# Mutating a nanobody against a TopBP1 BRCT domain

The target is a BRCT domain of DNA topoisomerase 2-binding protein 1-A from Xenopus laevis.

Target sequence: DNSKLLINVVICVSKKLIKKQGELNGIAASLGAEYRWCFDESVTHFIYHGRQNDMSREYKSVKERSGIYIVSEHWLFACSEQQKRVPEALYPH

Starting nanobody, numbered sequentially: QLQLVESGGGLVQAGGSMRLSCAASRNIRYLVLGWHRQAPGKQRELVAKILFAVINYADSVKGRFTISRDNTKNTVYLQMNSLKVEDTAVYYCAARDYFSDEDYWGQGTQVTVSS

Computed backbone of the complex, before any changes:
Amino acid sequence: DNSKLLINVVICVSKKLIKKQGELNGIAASLGAEYRWCFDESVTHFIYHGRQNDMSREYKSVKERSGIYIVSEHWLFACSEQQKRVPEALYPH
Amino acid sequence: QLQLVESGGGLVQAGGSMRLSCAASRNIRYLVLGWHRQAPGKQRELVAKILFAVINYADSVKGRFTISRDNTKNTVYLQMNSLKVEDTAVYYCAARDYFSDEDYWGQGTQVTVSS
Repeated sequence: DNSKLLINVVICVSKKLIKKQGELNGIAASLGAEYRWCFDESVTHFIYHGRQNDMSREYKSVKERSGIYIVSEHWLFACSEQQKRVPEALYPH
Repeated sequence: QLQLVESGGGLVQAGGSMRLSCAASRNIRYLVLGWHRQAPGKQRELVAKILFAVINYADSVKGRFTISRDNTKNTVYLQMNSLKVEDTAVYYCAARDYFSDEDYWGQGTQVTVSS
């Protein structure tokens, strides 16, 4: 299905999920999202699975940026299963 | 602990069709599901895999085989069309749990394509 459910969404998968990056990027692309292999200023959604008190530099730098969603991969799963853009707030990391 | 049980294999003439099914003993929602095959004297090879809506096929089966899944029945399918003698193999259902990375295999079902 060439869905445009996630048009204007640009994801980047956390380094903590690097082994699953291809699969997650594939899910996002199947729903019409763009993806980046490295975090940059075009990213709208950071896919992360970890703790709020994560001390990693990646997480800290992403969390400090305004206007970005930090969501778990369950957000992508839910979007795919429900075939719509689901509220990001329901899928915190 | 996940059990996978294949069914639907058997004897079919070249050019024919066959559908394989694989029933899982639990919910398949977060499983990377696939079909592999092993012909006599050859190594096991990936035929198709599926994770949510993302599907991959081996080049040798593209356009002829279709993988699909039904989460409500905990079942993954392989529809095989335009079968060739070289498709003869034992077909194995496989799953990898996305979160744990544990692999699971069925016992296999024989598919024999006669000329």

All structures and binding effects here are computational predictions, with no experimental measurements behind them.

## Y98->F

What does Y98->F do to predicted binding? Decline. The binder's Y98, in CDR3, lies against target K20, E73 and F77, with a hydrogen bond to E73 and a backbone hydrogen bond to K20. Without its hydroxyl, the nanobody has no reliable pose, perhaps because the E73 bond matters here. The starting design remains the parent sequence.

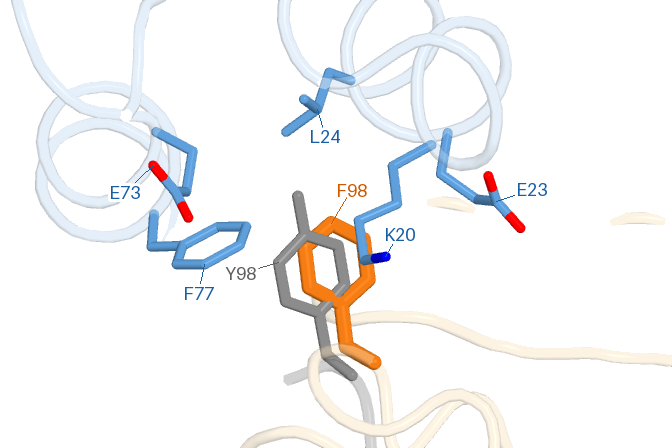
Y98->F beside target K20, E73 and F77, with the old side chain gray, the new one orange and target residues blue. The close-ups each come from a single predicted structure, whose polar contacts are dashed; the text counts only contacts that most of the models share.

## Y30->F + F99->Y

How would binding shift with Y30->F + F99->Y? It would likely weaken sharply. The binder's Y30, in CDR1, touches target H74 and F77, while its F99, in CDR3, also meets H74. One ring loses a hydroxyl, the other gains one, and no convincing complex emerges. This trial cannot separate their effects.

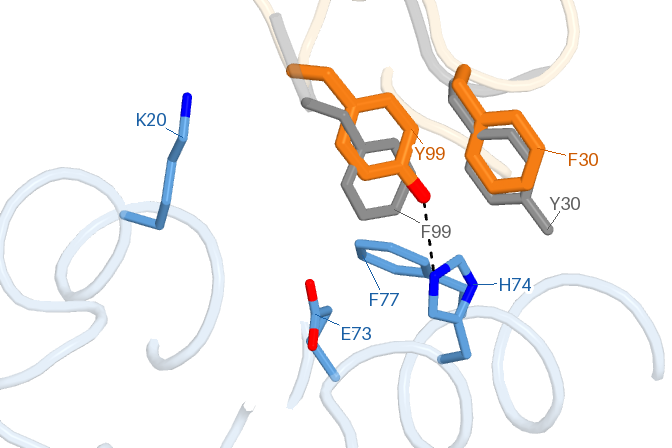
Y30->F + F99->Y near target E73, H74 and F77.

## F52->I

Does F52->I undermine what the parent sequence does well? Yes, predicted binding weakens. The binder's F52, in CDR2, rests against target F77, S80 and E81. The smaller, branched isoleucine may cover that helical surface less well, though its placement is uncertain.

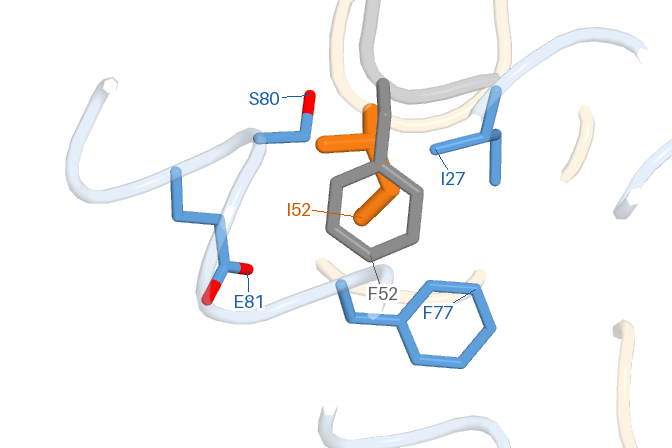
F52->I with target I27, F77, S80 and E81.

## Y98->R + F99->H

If Y98->R + F99->H were the only difference, would binding stay the same? No, it is predicted to fall steeply. The binder's rings against target K20, E73, H74 and F77 give way to more polar side chains. Arginine might seem suited to E73, but no dependable pose results.

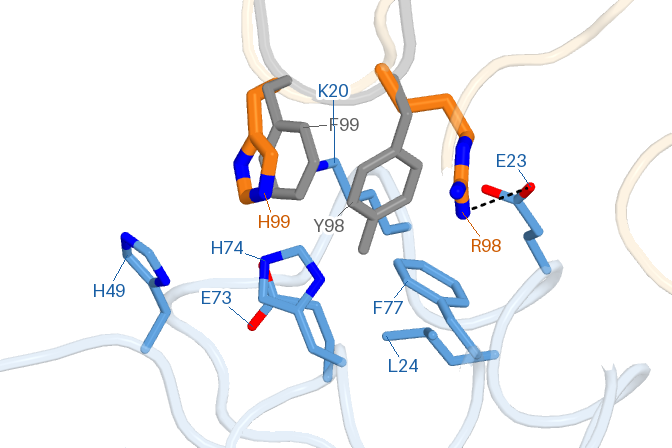
Y98->R + F99->H among target K20, E73, H74 and F77.

## Y30->F

Does the Y30->F variant bind more tightly than the parent sequence? No, about as tightly in the prediction, and it is not kept. The ring still meets target H74 and F77, although binder F52 loses touch with target S80. The earlier Y30->F + F99->Y loss therefore probably comes from F99->Y or the combination.

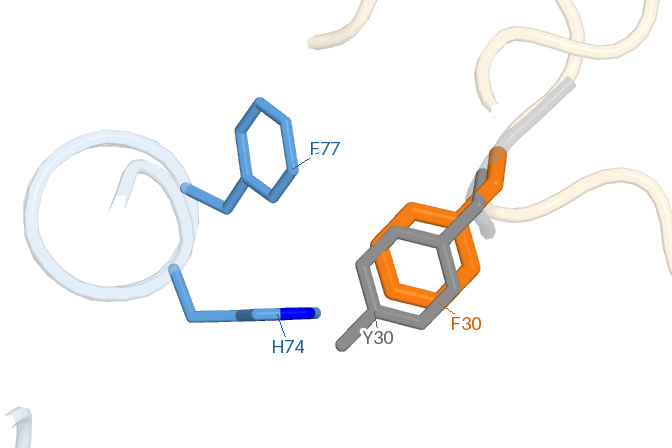
Y30->F beside target H74 and F77.

## L51->Q + Y98->F

What is the predicted consequence of L51->Q + Y98->F? A large decline. The binder's L51, in CDR2, nestles against target E23 and I27, and the variant cannot be placed reliably. A polar amide beside hydrophobic I27 may add to the cost already seen for Y98->F.

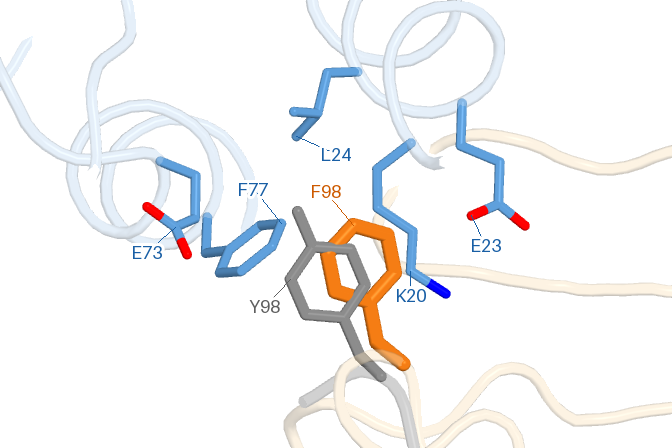
The Y98->F mutation near target K20, E73 and F77.

## F52->I + Y98->F

How would binding respond to F52->I + Y98->F? It would probably strengthen, and this variant becomes the parent sequence. Binder I52 keeps target F77 and S80 but releases E81. Binder F98 gives up target E73, retains K20 and F77, and now reaches E23 and L24. Elsewhere, binder L51 gains target F77, while binder F99 picks up target E73 and a backbone hydrogen bond to K20.

Each mutation alone is unfavorable. Together, a smaller CDR2 side chain and a less polar CDR3 ring may let the loops settle differently around the target's hydrophobic L24 and F77.

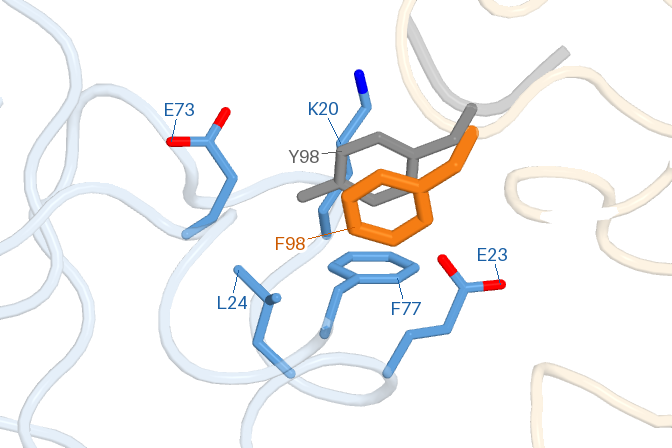
The Y98->F mutation with target K20, E23, L24, E73 and F77.

## N56->D

Does N56->D undermine the new parent sequence? No, predicted binding keeps pace. Neither side chain makes lasting contact with the target from this CDR2 position, which may be why the added charge matters little. The parent sequence keeps N56.

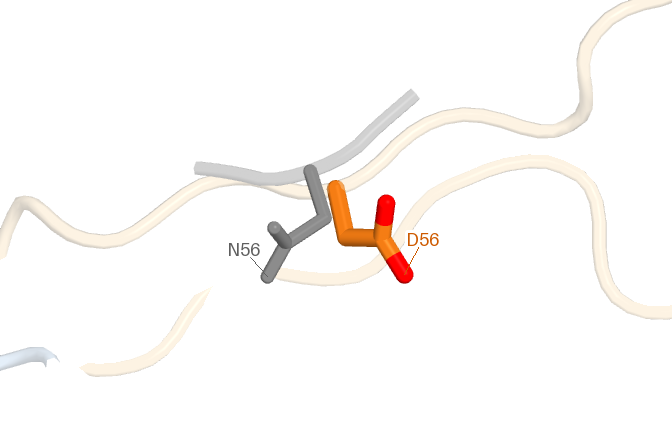
N56->D, with no target residue close enough to draw.

## F98->K

With F98->K as the only change, would binding hold steady? No, it is expected to drop greatly. The binder loses the ring that sits among target K20, E23, L24 and F77, and no clear pose remains. Flexible, charged lysine is probably a poor substitute on these nonpolar surfaces, even with glutamates nearby.

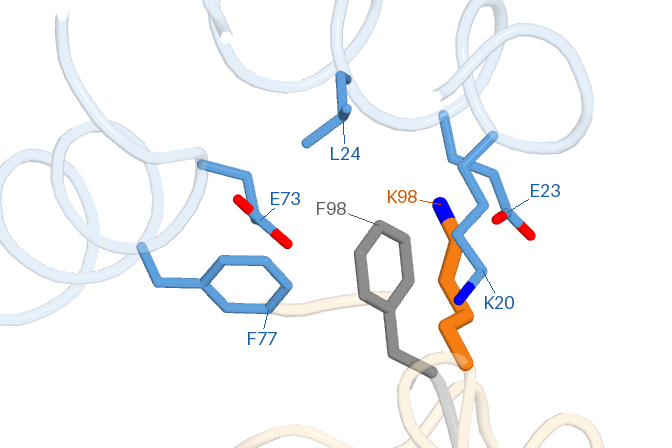
F98->K laid onto the parent's pose, near target K20, E23, L24 and F77.

## Y30->S

Does Y30->S make the nanobody bind more tightly? Yes, according to the prediction, and it joins the parent sequence. By this stage, binder Y30 leans on target H74 and F77 and hydrogen bonds to H74, whereas serine only grazes F77. Losing contacts does not explain the gain, though a small residue might leave neighboring loops more room.

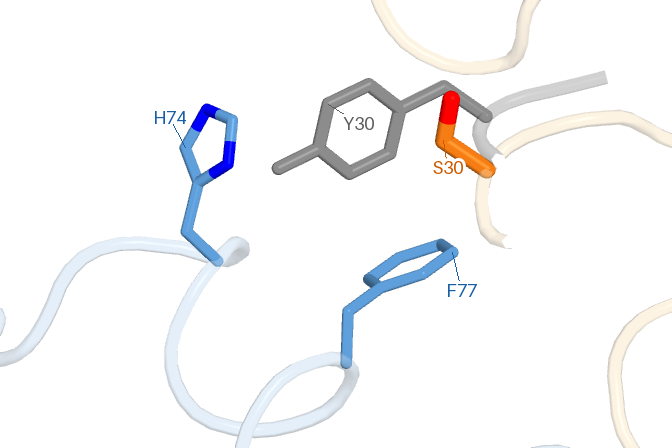
Y30->S beside target H74 and F77.

## L51->Y + R96->E

In brief, what does L51->Y + R96->E do to modelled binding? A steep decline. Binder L51 fits against target E23, I27 and F77, and binder R96, in CDR3, forms a salt bridge with E23. The variant has no trustworthy pose. Tyrosine could crowd the site and glutamate could repel E23, but neither effect is isolated.

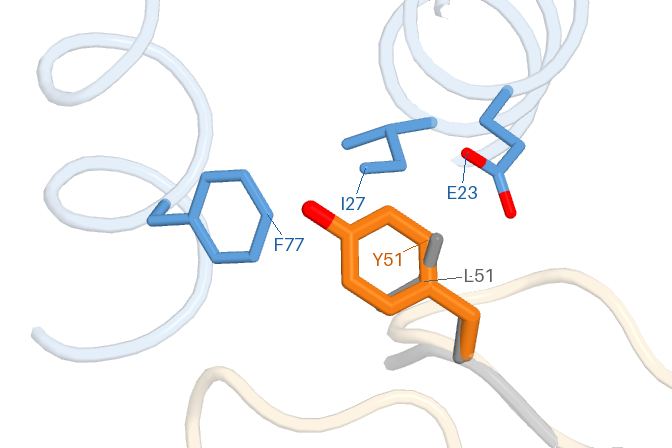
L51->Y laid onto the parent's pose, with target E23, I27 and F77.

## D103->L

How would binding shift if the nanobody took on D103->L? It would probably strengthen, and the mutation is carried forward. Neither residue at this CDR3 position steadily touches the target. The only new contact brings binder R96 near the likewise positive target K20, so the contacts leave the improvement unexplained.

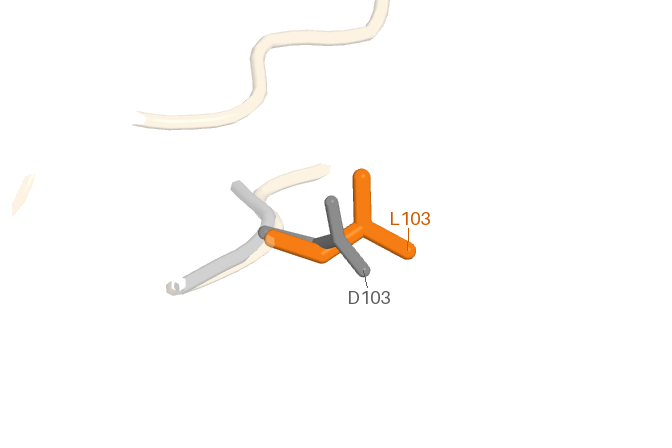
D103->L, with no target residue near enough to show.

## F99->N

Does F99->N undercut the parent sequence? Yes, predicted binding suffers badly. Binder F99 now lies across target E73, H74 and F77, and with asparagine the complex becomes uncertain. A short polar amide probably cannot replace a broad ring against the target's aromatic side chains.

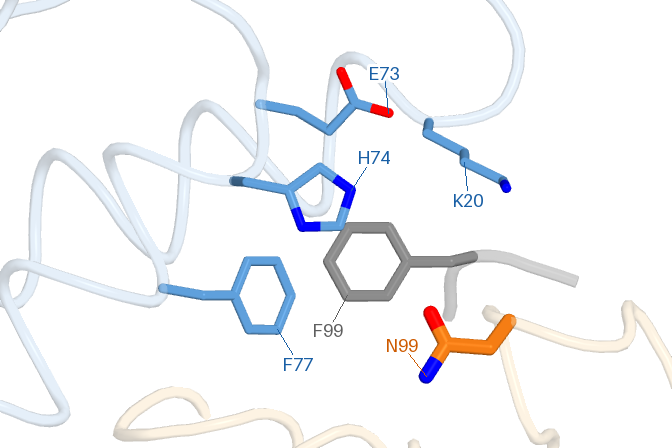
F99->N overlaid on the parent's pose, near target E73, H74 and F77.

## F98->K + F99->R

Would binding remain the same with only F98->K + F99->R? No, a large decrease is predicted, with no settled pose. These binder rings together span the target from L24 across F77 to H74. F98->K is already damaging alone, so arginine's share is unknown, but it provides no rescue.

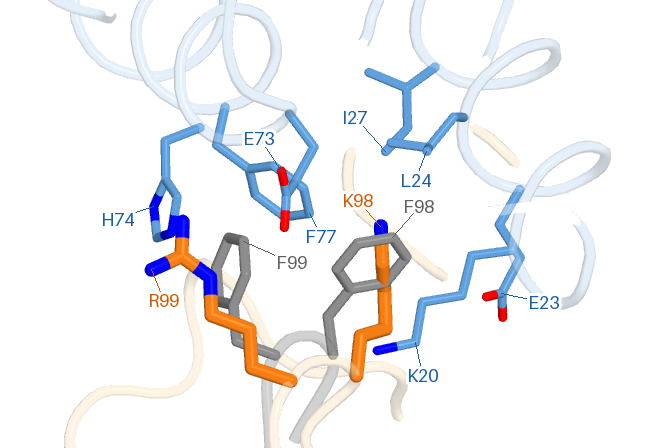
F98->K + F99->R laid onto the parent's pose, among target K20, L24, E73, H74 and F77.

## F98->Y

Does the F98->Y variant bind more tightly than the parent sequence? No, it is predicted to bind far less tightly. Tyrosine keeps the same contacts with target K20, E23, L24 and F77, so these do not explain the loss. Its original hydrogen bond to target E73 does not return, and the hydroxyl may now be a burden without that partner.

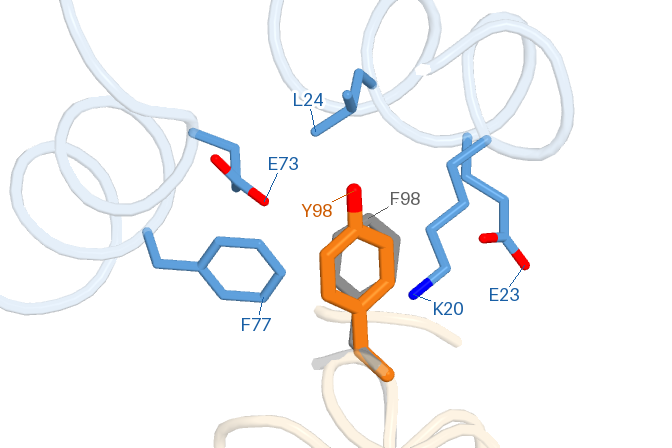
F98->Y with target K20, E23, L24, E73 and F77.

## L51->I + F99->G

What is the short verdict on L51->I + F99->G? A large predicted decline. Isoleucine reshapes the binder's side chain facing target E23, I27 and F77, while glycine removes the ring facing E73, H74 and F77. No reliable complex appears. Losing that ring is a plausible cause, given F99->N, but either mutation could contribute.

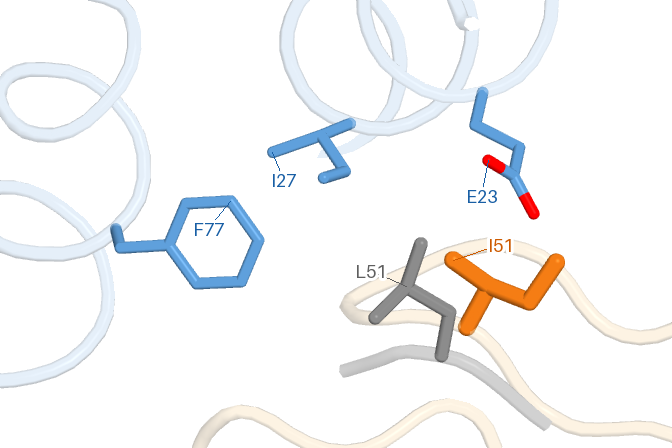
L51->I overlaid on the parent's pose, beside target E23, I27 and F77.

## R29->N + F98->D

Does R29->N + F98->D undermine the parent sequence? Yes, severely in the prediction, leaving the pose unresolved. Asparagine lacks the charge with which binder R29, in CDR1, pairs with target E81. Aspartate replaces a ring beside target E23 and L24, inviting repulsion and poorer packing. Both may matter.

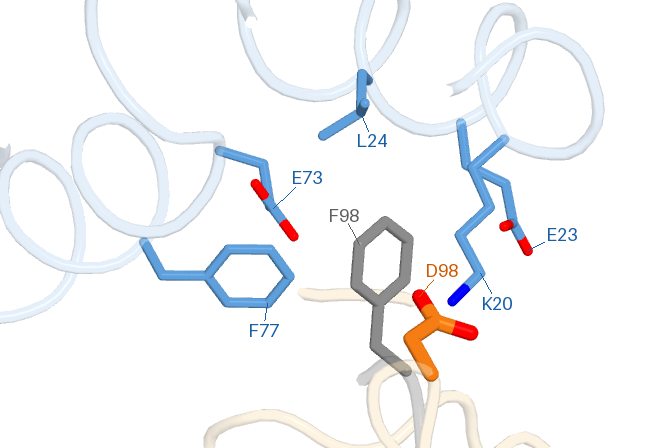
F98->D laid onto the parent's pose, near target E23, L24, E73 and F77.

## Y30->S + F52->I + Y98->F + D103->L

The best design carries these four mutations. It is predicted to bind far better than the starting nanobody, with moderate confidence in the modelled interface.

Final sequence: QLQLVESGGGLVQAGGSMRLSCAASRNIRSLVLGWHRQAPGKQRELVAKILIAVINYADSVKGRFTISRDNTKNTVYLQMNSLKVEDTAVYYCAARDFFSDELYWGQGTQVTVSS

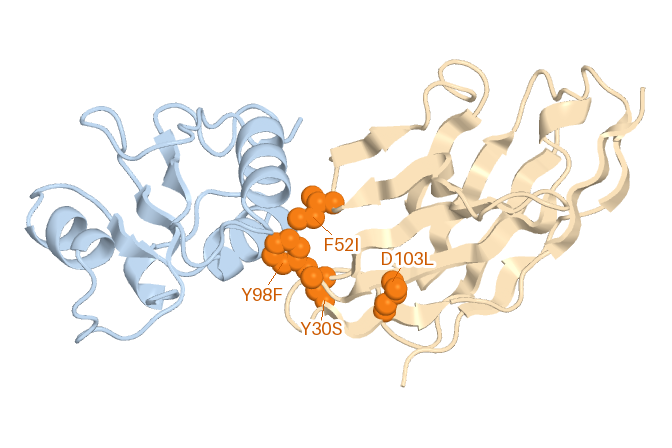
The final complex, with the target pale blue, the binder pale orange and the changed side chains as orange spheres.

## What this target wants

The predictions favor a hydrophobic cluster around target F77. Binder L51 and I52 supply aliphatic side chains that also reach target I27, while phenylalanines at binder positions 98 and 99 extend to target L24 and H74, respectively. I52 and F98 are favored as a pair, since each alone sets the starting design back.

Complementary charges surround this cluster: binder R29 pairs with target E81, binder R96 with target E23, and binder D101 with target K20, although no trial tests these salt bridges individually. On the binder, serine at 30 and leucine at 103 are also favored, for reasons the contacts do not reveal.

The predictions argue against charged or small polar replacements for the two CDR3 phenylalanines, and against restoring tyrosine at 98 in the final design. Every variant that alters binder L51 also fares poorly, always alongside another mutation, so leucine is the cautious choice there.